A phenylalanine sits at the heart of this site on ATP synthase subunit delta from Campylobacter, on a strand just before a helix lined with greasy side chains.

The target sequence: MREIVAKKYVKALILALDADEFNRVSDEISKLAAAFGLDKFNYIIDSPIIDAKSKVEFLLTLVNDNKNEKLANFLMLLSHRGRLHLIPEIAREFEYQKALRDGKFKGLISGNIELSETQKSELEQKFSNKFDVNIEFQTVKNEFNGIKIEIDDLGVEVSFSIDRLKAQMSEYILKVI

The starting design, a 67-residue minibinder with two helices joined by a loop: SNDTPEERARKIEAIEEGLGRLFVLFQAREREILGIFPGSEALRARFAEGHRLFDQDNEKLAEARAQ

Here is the predicted structure of the unmutated complex.
Amino acid sequence: MREIVAKKYVKALILALDADEFNRVSDEISKLAAAFGLDKFNYIIDSPIIDAKSKVEFLLTLVNDNKNEKLANFLMLLSHRGRLHLIPEIAREFEYQKALRDGKFKGLISGNIELSETQKSELEQKFSNKFDVNIEFQTVKNEFNGIKIEIDDLGVEVSFSIDRLKAQMSEYILKVI
Amino acid sequence: SNDTPEERARKIEAIEEGLGRLFVLFQAREREILGIFPGSEALRARFAEGHRLFDQDNEKLAEARAQ
Repeated sequence: MREIVAKKYVKALILALDADEFNRVSDEISKLAAAFGLDKFNYIIDSPIIDAKSKVEFLLTLVNDNKNEKLANFLMLLSHRGRLHLIPEIAREFEYQKALRDGKFKGLISGNIELSETQKSELEQKFSNKFDVNIEFQTVKNEFNGIKIEIDDLGVEVSFSIDRLKAQMSEYILKVI
Repeated sequence: SNDTPEERARKIEAIEEGLGRLFVLFQAREREILGIFPGSEALRARFAEGHRLFDQDNEKLAEARAQ
């Protein structure tokens, strides 16, 4: 439900933006969305005693270009409707719309397997050809005993872990015995 | 266990069917990932370990059927 409402706000805003404005607004909304990870920030945004204008003025202190009239007007619309809490969903939808516009999607390769830049580039080419878009992978080496390949906006996940295989085998045996 | 011989046989068969389905998924995943990373010794070793785990479980089930 929150994502459906967020999509409607994003679609309406994008119709009012040119290409340069789109990039600037997308970047600023992403910065605002990051602040929603802090409980103190959310208490301010959700407060019933802080008026709509004051909430928007507070949000604008967190952006580099606080004179962006279209961004300010959009934030004021959200604030008057009590919808500022949707900014994280709005940011995610903006990133998805940017990916569609540019034909560029981000993927993640994680695990304890080492990849060369050549292997990464080959994977990017294979997946880009398969999905007919441009895919850029970020690699993260971690303690996952295996490998995981994700492209969330395309619904792609390919993974293998020997630890997970052992667990799946044990579950089949335990469910029957 | 309170199982009759017939109930035990059904349980062993159910485990075999479940592991068989898991093995098909494992092989599909092996082909997919090794197709992506054909030069990775580390990934080949991990899939080889997976094959050994299936061999071990199949041996245990064969022993259980013989009882």

That phenylalanine is the target's F160. Each mutant below makes one swap in the working design, meaning the best binder so far, and is compared with it. Nothing here is measured in a lab: structures and outcomes alike are computed predictions.

## R46L

The binder's R46, on helix 2, hydrogen-bonds to the target's N112 and N145 and rests against I113. With R46L, does binding drop?

No, it is predicted to climb. The leucine settles against the target's G146, F160 and I162. The hydrogen bonds go, as does a salt bridge from binder E49 to target K166, so covering this greasy patch seems to be worth more than those polar links. R46L joins the working design.

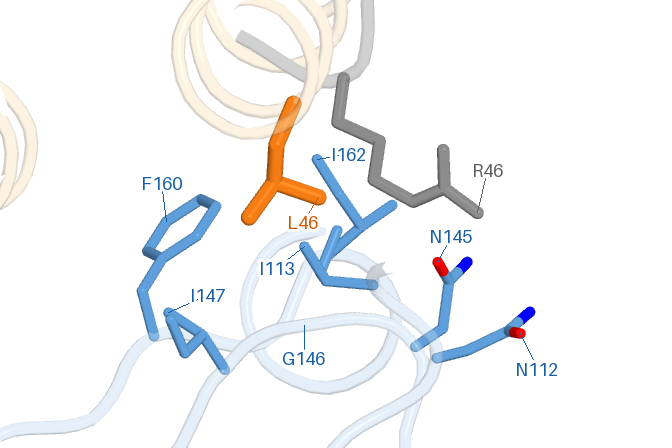
R46L near target N112, N145, F160 and I162, with the old side chain gray, the new one orange and target residues blue. Each close-up shows one of several predicted models, with close polar atoms joined by dashes; only those that persist from model to model count as bonds in the text.

## L22R

On helix 1, the binder's L22 lies against the target's L165, Q168, M169 and Y172. Does L22R improve binding, or is it a liability?

It's a predicted liability. Arginine only grazes Q168 and Y172 and loses L165 and M169. A charged tip is probably a poor substitute for leucine on this largely nonpolar helix face.

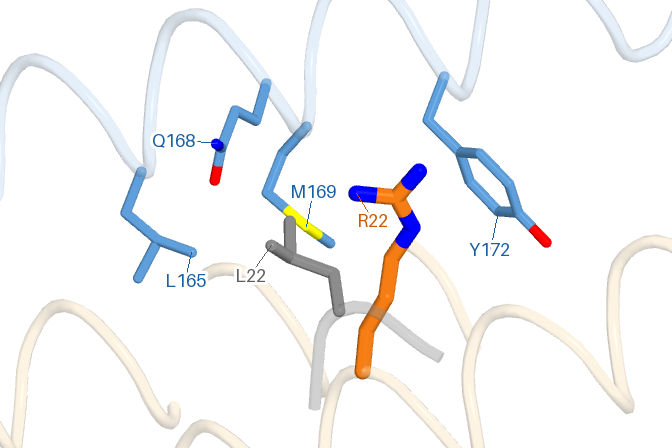
L22R beside target L165, Q168, M169 and Y172.

## K11R

The binder's K11, early in helix 1, touches the target's V176. Would the K11R mutant bind more weakly than the working design, or more strongly?

Probably neither, as the predictions are roughly equal. Arginine leans on the target's K175 and hydrogen-bonds to its backbone, while nearby contacts reshuffle. A bond at the rim may add little because water competes for it. K11 stays.

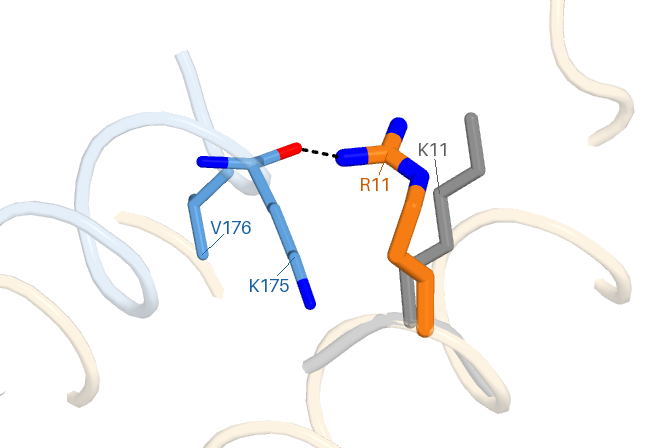
K11R near target K175 and V176, with the old binder laid onto the new pose.

## P38W

P38, in the binder's loop, just brushes the target's K126. Suppose P38W were present: would this be a poorer binder?

Yes, a far poorer one by prediction. The mutant cannot be placed on the target reliably, so there are no new contacts to read. Proline may help shape the turn between the helices, or tryptophan may simply be too bulky here.

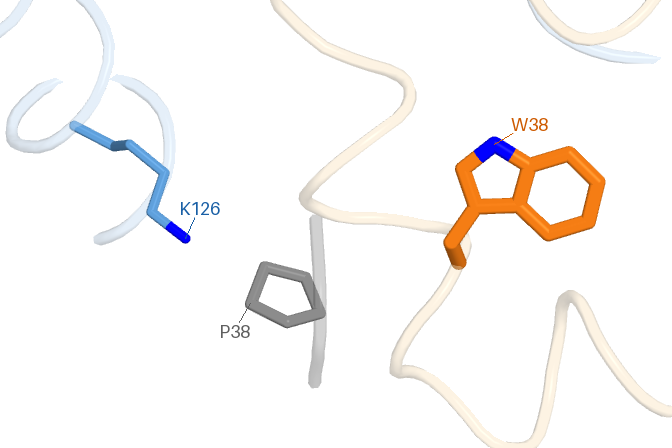
P38W near target K126, with the mutant laid onto the earlier design's pose.

## G18L

The binder's G18, in helix 1, makes only glancing contact with the target's Y172. Is G18L positive, negative or null for affinity?

Null, the prediction suggests. Leucine does reach the tyrosine, but perhaps buries too little surface to matter. An added contact is not automatically an improvement, and the working design keeps its glycine.

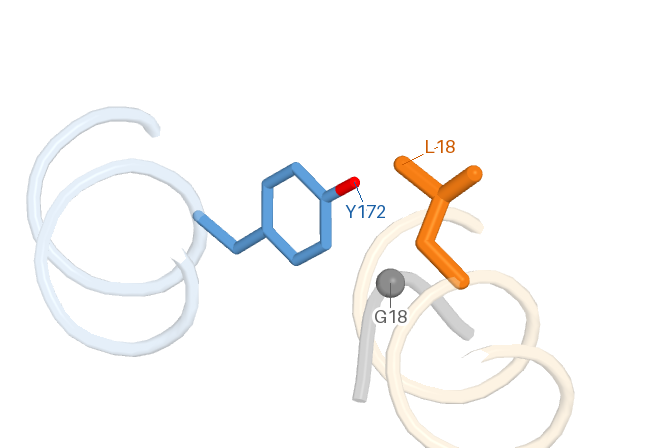
G18L beside target Y172.

## L46Y

The binder's L46 sits against the target's G146, F160 and I162. Would L46Y be a gain or a loss for binding?

A large predicted loss, with no trustworthy bound arrangement to inspect. Leucine and the long but flexible arginine both fit here, which suggests that the space cannot take a rigid ring with a polar tip.

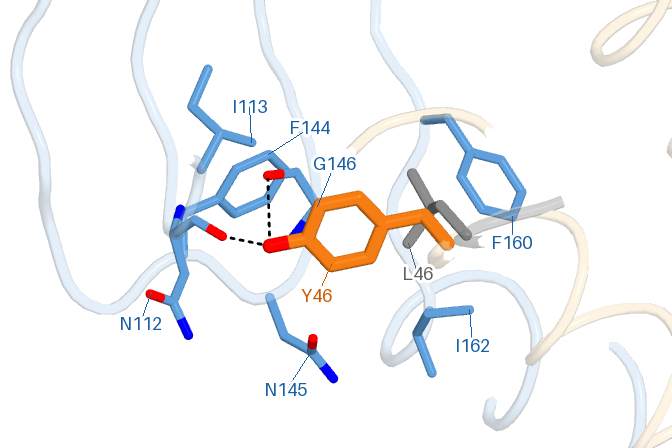
L46Y among target residues including N145, G146, F160 and I162.

## F47V

Next along helix 2, the binder's F47 meets the target's F160. Does binding fall with F47V?

Yes, predicted binding falls sharply. Valine still touches F160, though binder L53 loses target I162. The small, branched side chain probably fills less space than the ring and suits a helix less well, so keeping a contact need not preserve its value.

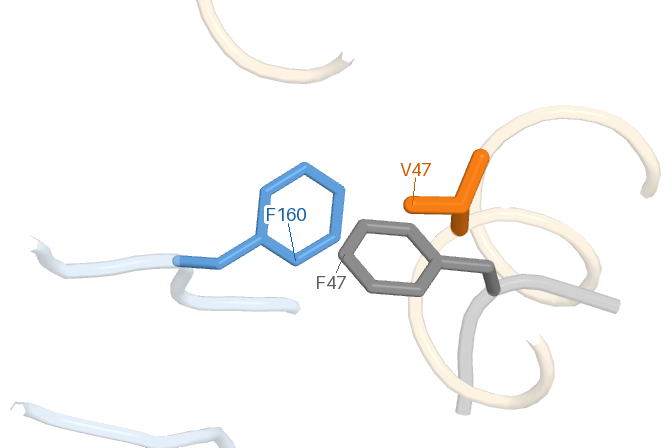
F47V beside target F160.

## L53I

The binder's L53, also on helix 2, nestles among the target's I162, K166 and M169. Does L53I help binding or hurt it?

It hurts, according to the prediction. Isoleucine touches the same residues, so the contacts don't explain the result. Its branch lies closer to the backbone, which may compromise the helix or the fit.

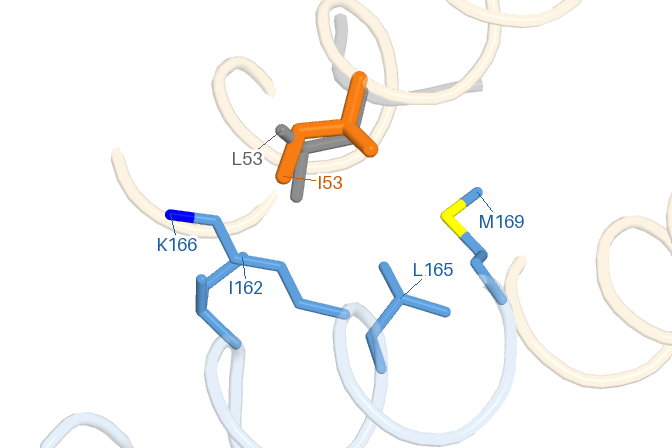
L53I among target I162, L165, K166 and M169.

## E49M

In the working design, E49 on helix 2 rests on the target's I162. Would the E49M mutant be a weaker binder or a stronger one?

Weaker, as modelled. Methionine keeps I162 and finds no new partner. The contacts give no clear reason, though glutamate's charge may still be useful near the target's K166, even without a salt bridge.

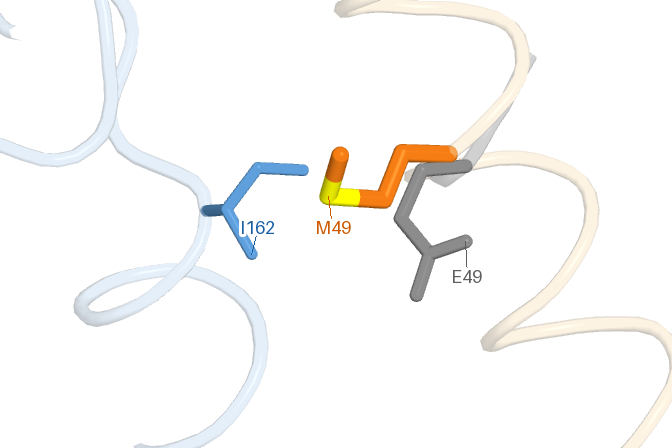
E49M beside target I162.

## L22F

Back on helix 1, the binder's L22 contacts the target's L165, Q168, M169 and Y172. With L22F in place, would binding suffer?

Yes, it is expected to. The ring misses L165, and binder L53 loses target M169, despite new contacts early in helix 1. Both arginine and phenylalanine give up L165, hinting that leucine's shape matters as well as its greasiness.

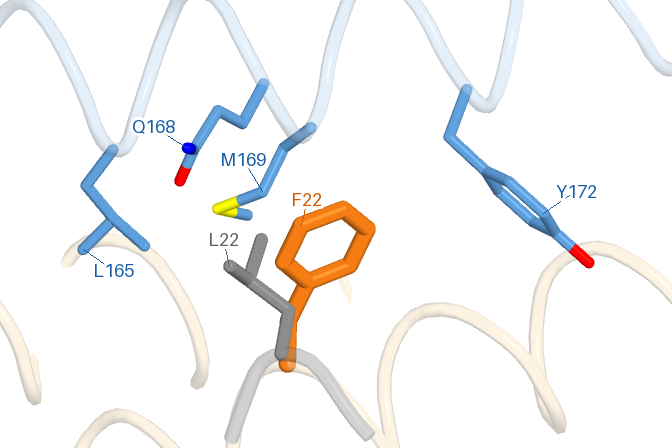
L22F beside target L165, Q168, M169 and Y172.

## L43F

The binder's L43, near the start of helix 2, touches the target's I147. Should L43F rate as positive, negative or null for affinity?

Negative, going by the prediction. Phenylalanine keeps I147 and adds the target's I113, so lost contacts are not the explanation. The larger ring may sit awkwardly in a space suited to leucine.

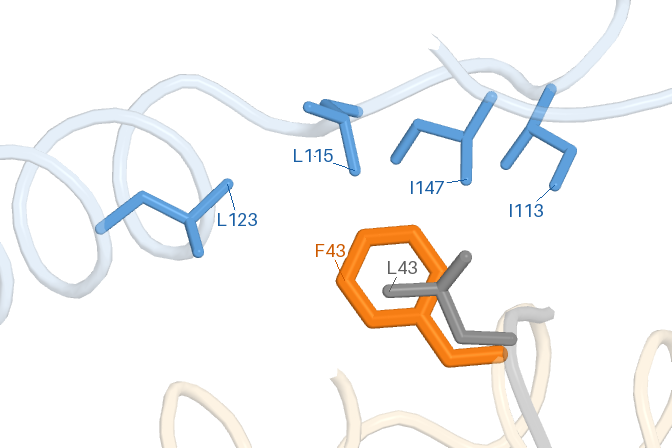
L43F near target I113, L115, L123 and I147.

## R29V

From helix 1, the binder's R29 hydrogen-bonds to the backbone of the target's S159 and lies against F160. Would binding gain or lose from R29V?

It is predicted to lose heavily. Valine retains the F160 contact, but its side chain cannot make the hydrogen bond. That bond plausibly pins the helix to the target's strand, and valine's weak preference for helices may add to the cost.

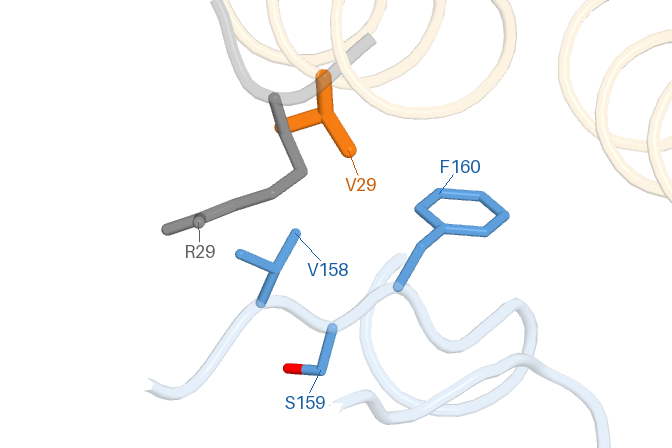
R29V beside target V158, S159 and F160.

## I15A

The binder's I15, in helix 1, presses on the target's I173 and V176. Does binding drop in the I15A mutant?

No, predicted binding rises. Alanine touches the target's Y172 instead. Binder I12 takes over V176 from K11, binder D57 reaches target M169 and I173, and binder L22 lets go of Y172. Removing bulk seems to let the target's helix settle against both binder helices. I15A is carried forward alongside R46L.

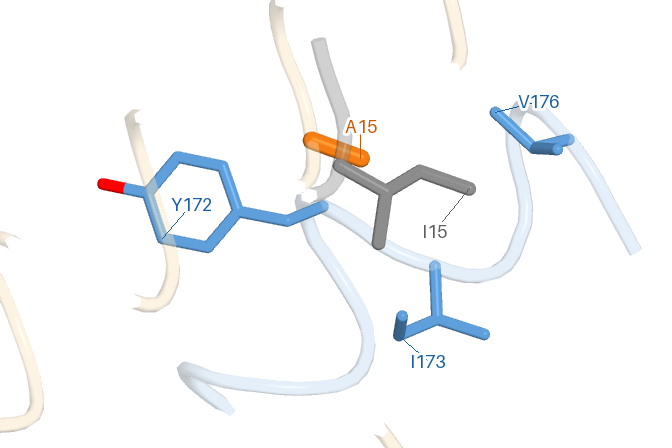
I15A near target Y172, I173 and V176.

## I33A

Late in helix 1, the binder's I33 covers the target's strand residues I147 and V158. Is I33A an improvement or a liability?

A serious liability for predicted binding. Alanine makes no consistent contact, and binder E32, F37 and L53 lose target V158, I147 and I162, respectively. The swap probably leaves a hollow that loosens the surrounding interface.

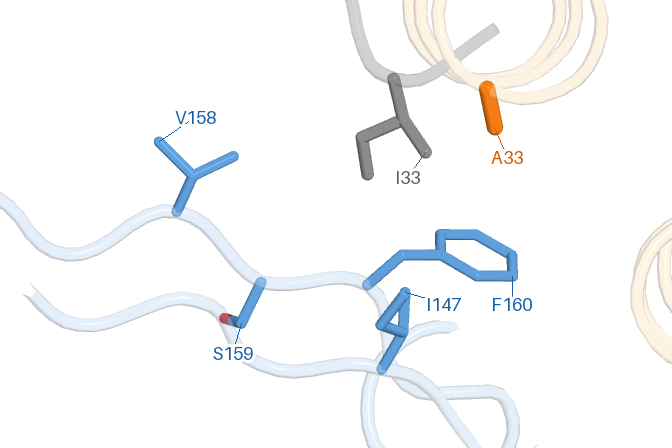
I33A beside target I147, V158, S159 and F160.

## I36L

At the end of helix 1, the binder's I36 touches the target's L123, F127 and I149. Would the I36L mutant bind more weakly than the working design, or more strongly?

More strongly, the prediction says. Leucine keeps L123 and F127 but gives up I149, so the contacts alone don't account for the gain. It may fit more comfortably or better support the helix end. I36L is kept.

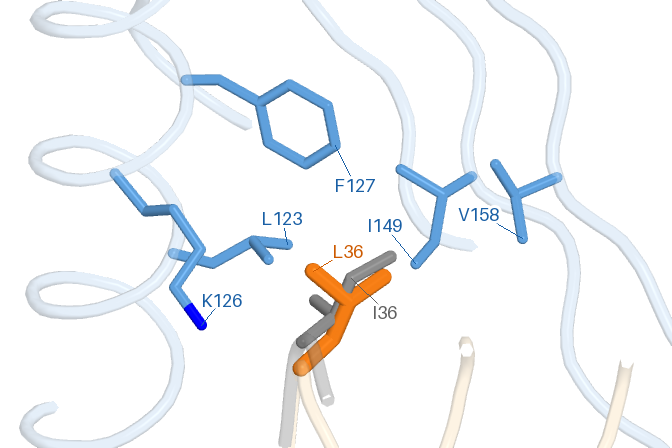
I36L among target L123, K126, F127, I149 and V158.

## What this target wants

The best design overall combines I15A, I36L and R46L, and is predicted to bind far better than the start.

Its sequence: SNDTPEERARKIEAAEEGLGRLFVLFQAREREILGLFPGSEALRALFAEGHRLFDQDNEKLAEARAQ

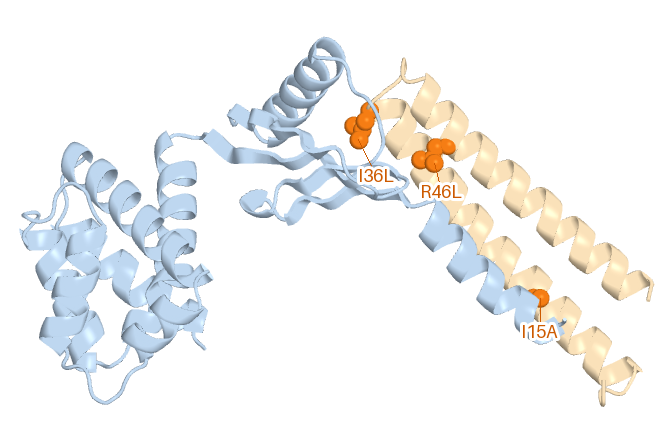
The whole final complex, with the target pale blue, the binder pale orange and side chains that differ from the start as orange spheres.

The predictions favor a closely fitted, nonpolar surface around the target's F160 and neighboring strand residues. On the binder, that means leucine at 46, phenylalanine at 47 and isoleucine at 33, with arginine at 29 bonding to the target's S159 backbone. They also favor leucines at binder positions 22 and 53 against the helix carrying the target's M169, at 43 against its I147, and at 36 against its L123 and F127. Binder F26, F37 and F54 line the interface too, though no swap tests them.

Elsewhere on the binder, the predictions prefer a small alanine at 15, proline at 38 and glutamate at 49, while the new contacts from 11 and 18 bring no clear benefit. They argue against shrinking 29, 33 or 47, putting arginine at 22, and placing aromatic rings at 22, 38, 43 or 46. Even leucine and isoleucine are not interchangeable here: at both 36 and 53, leucine gives the better predicted binder.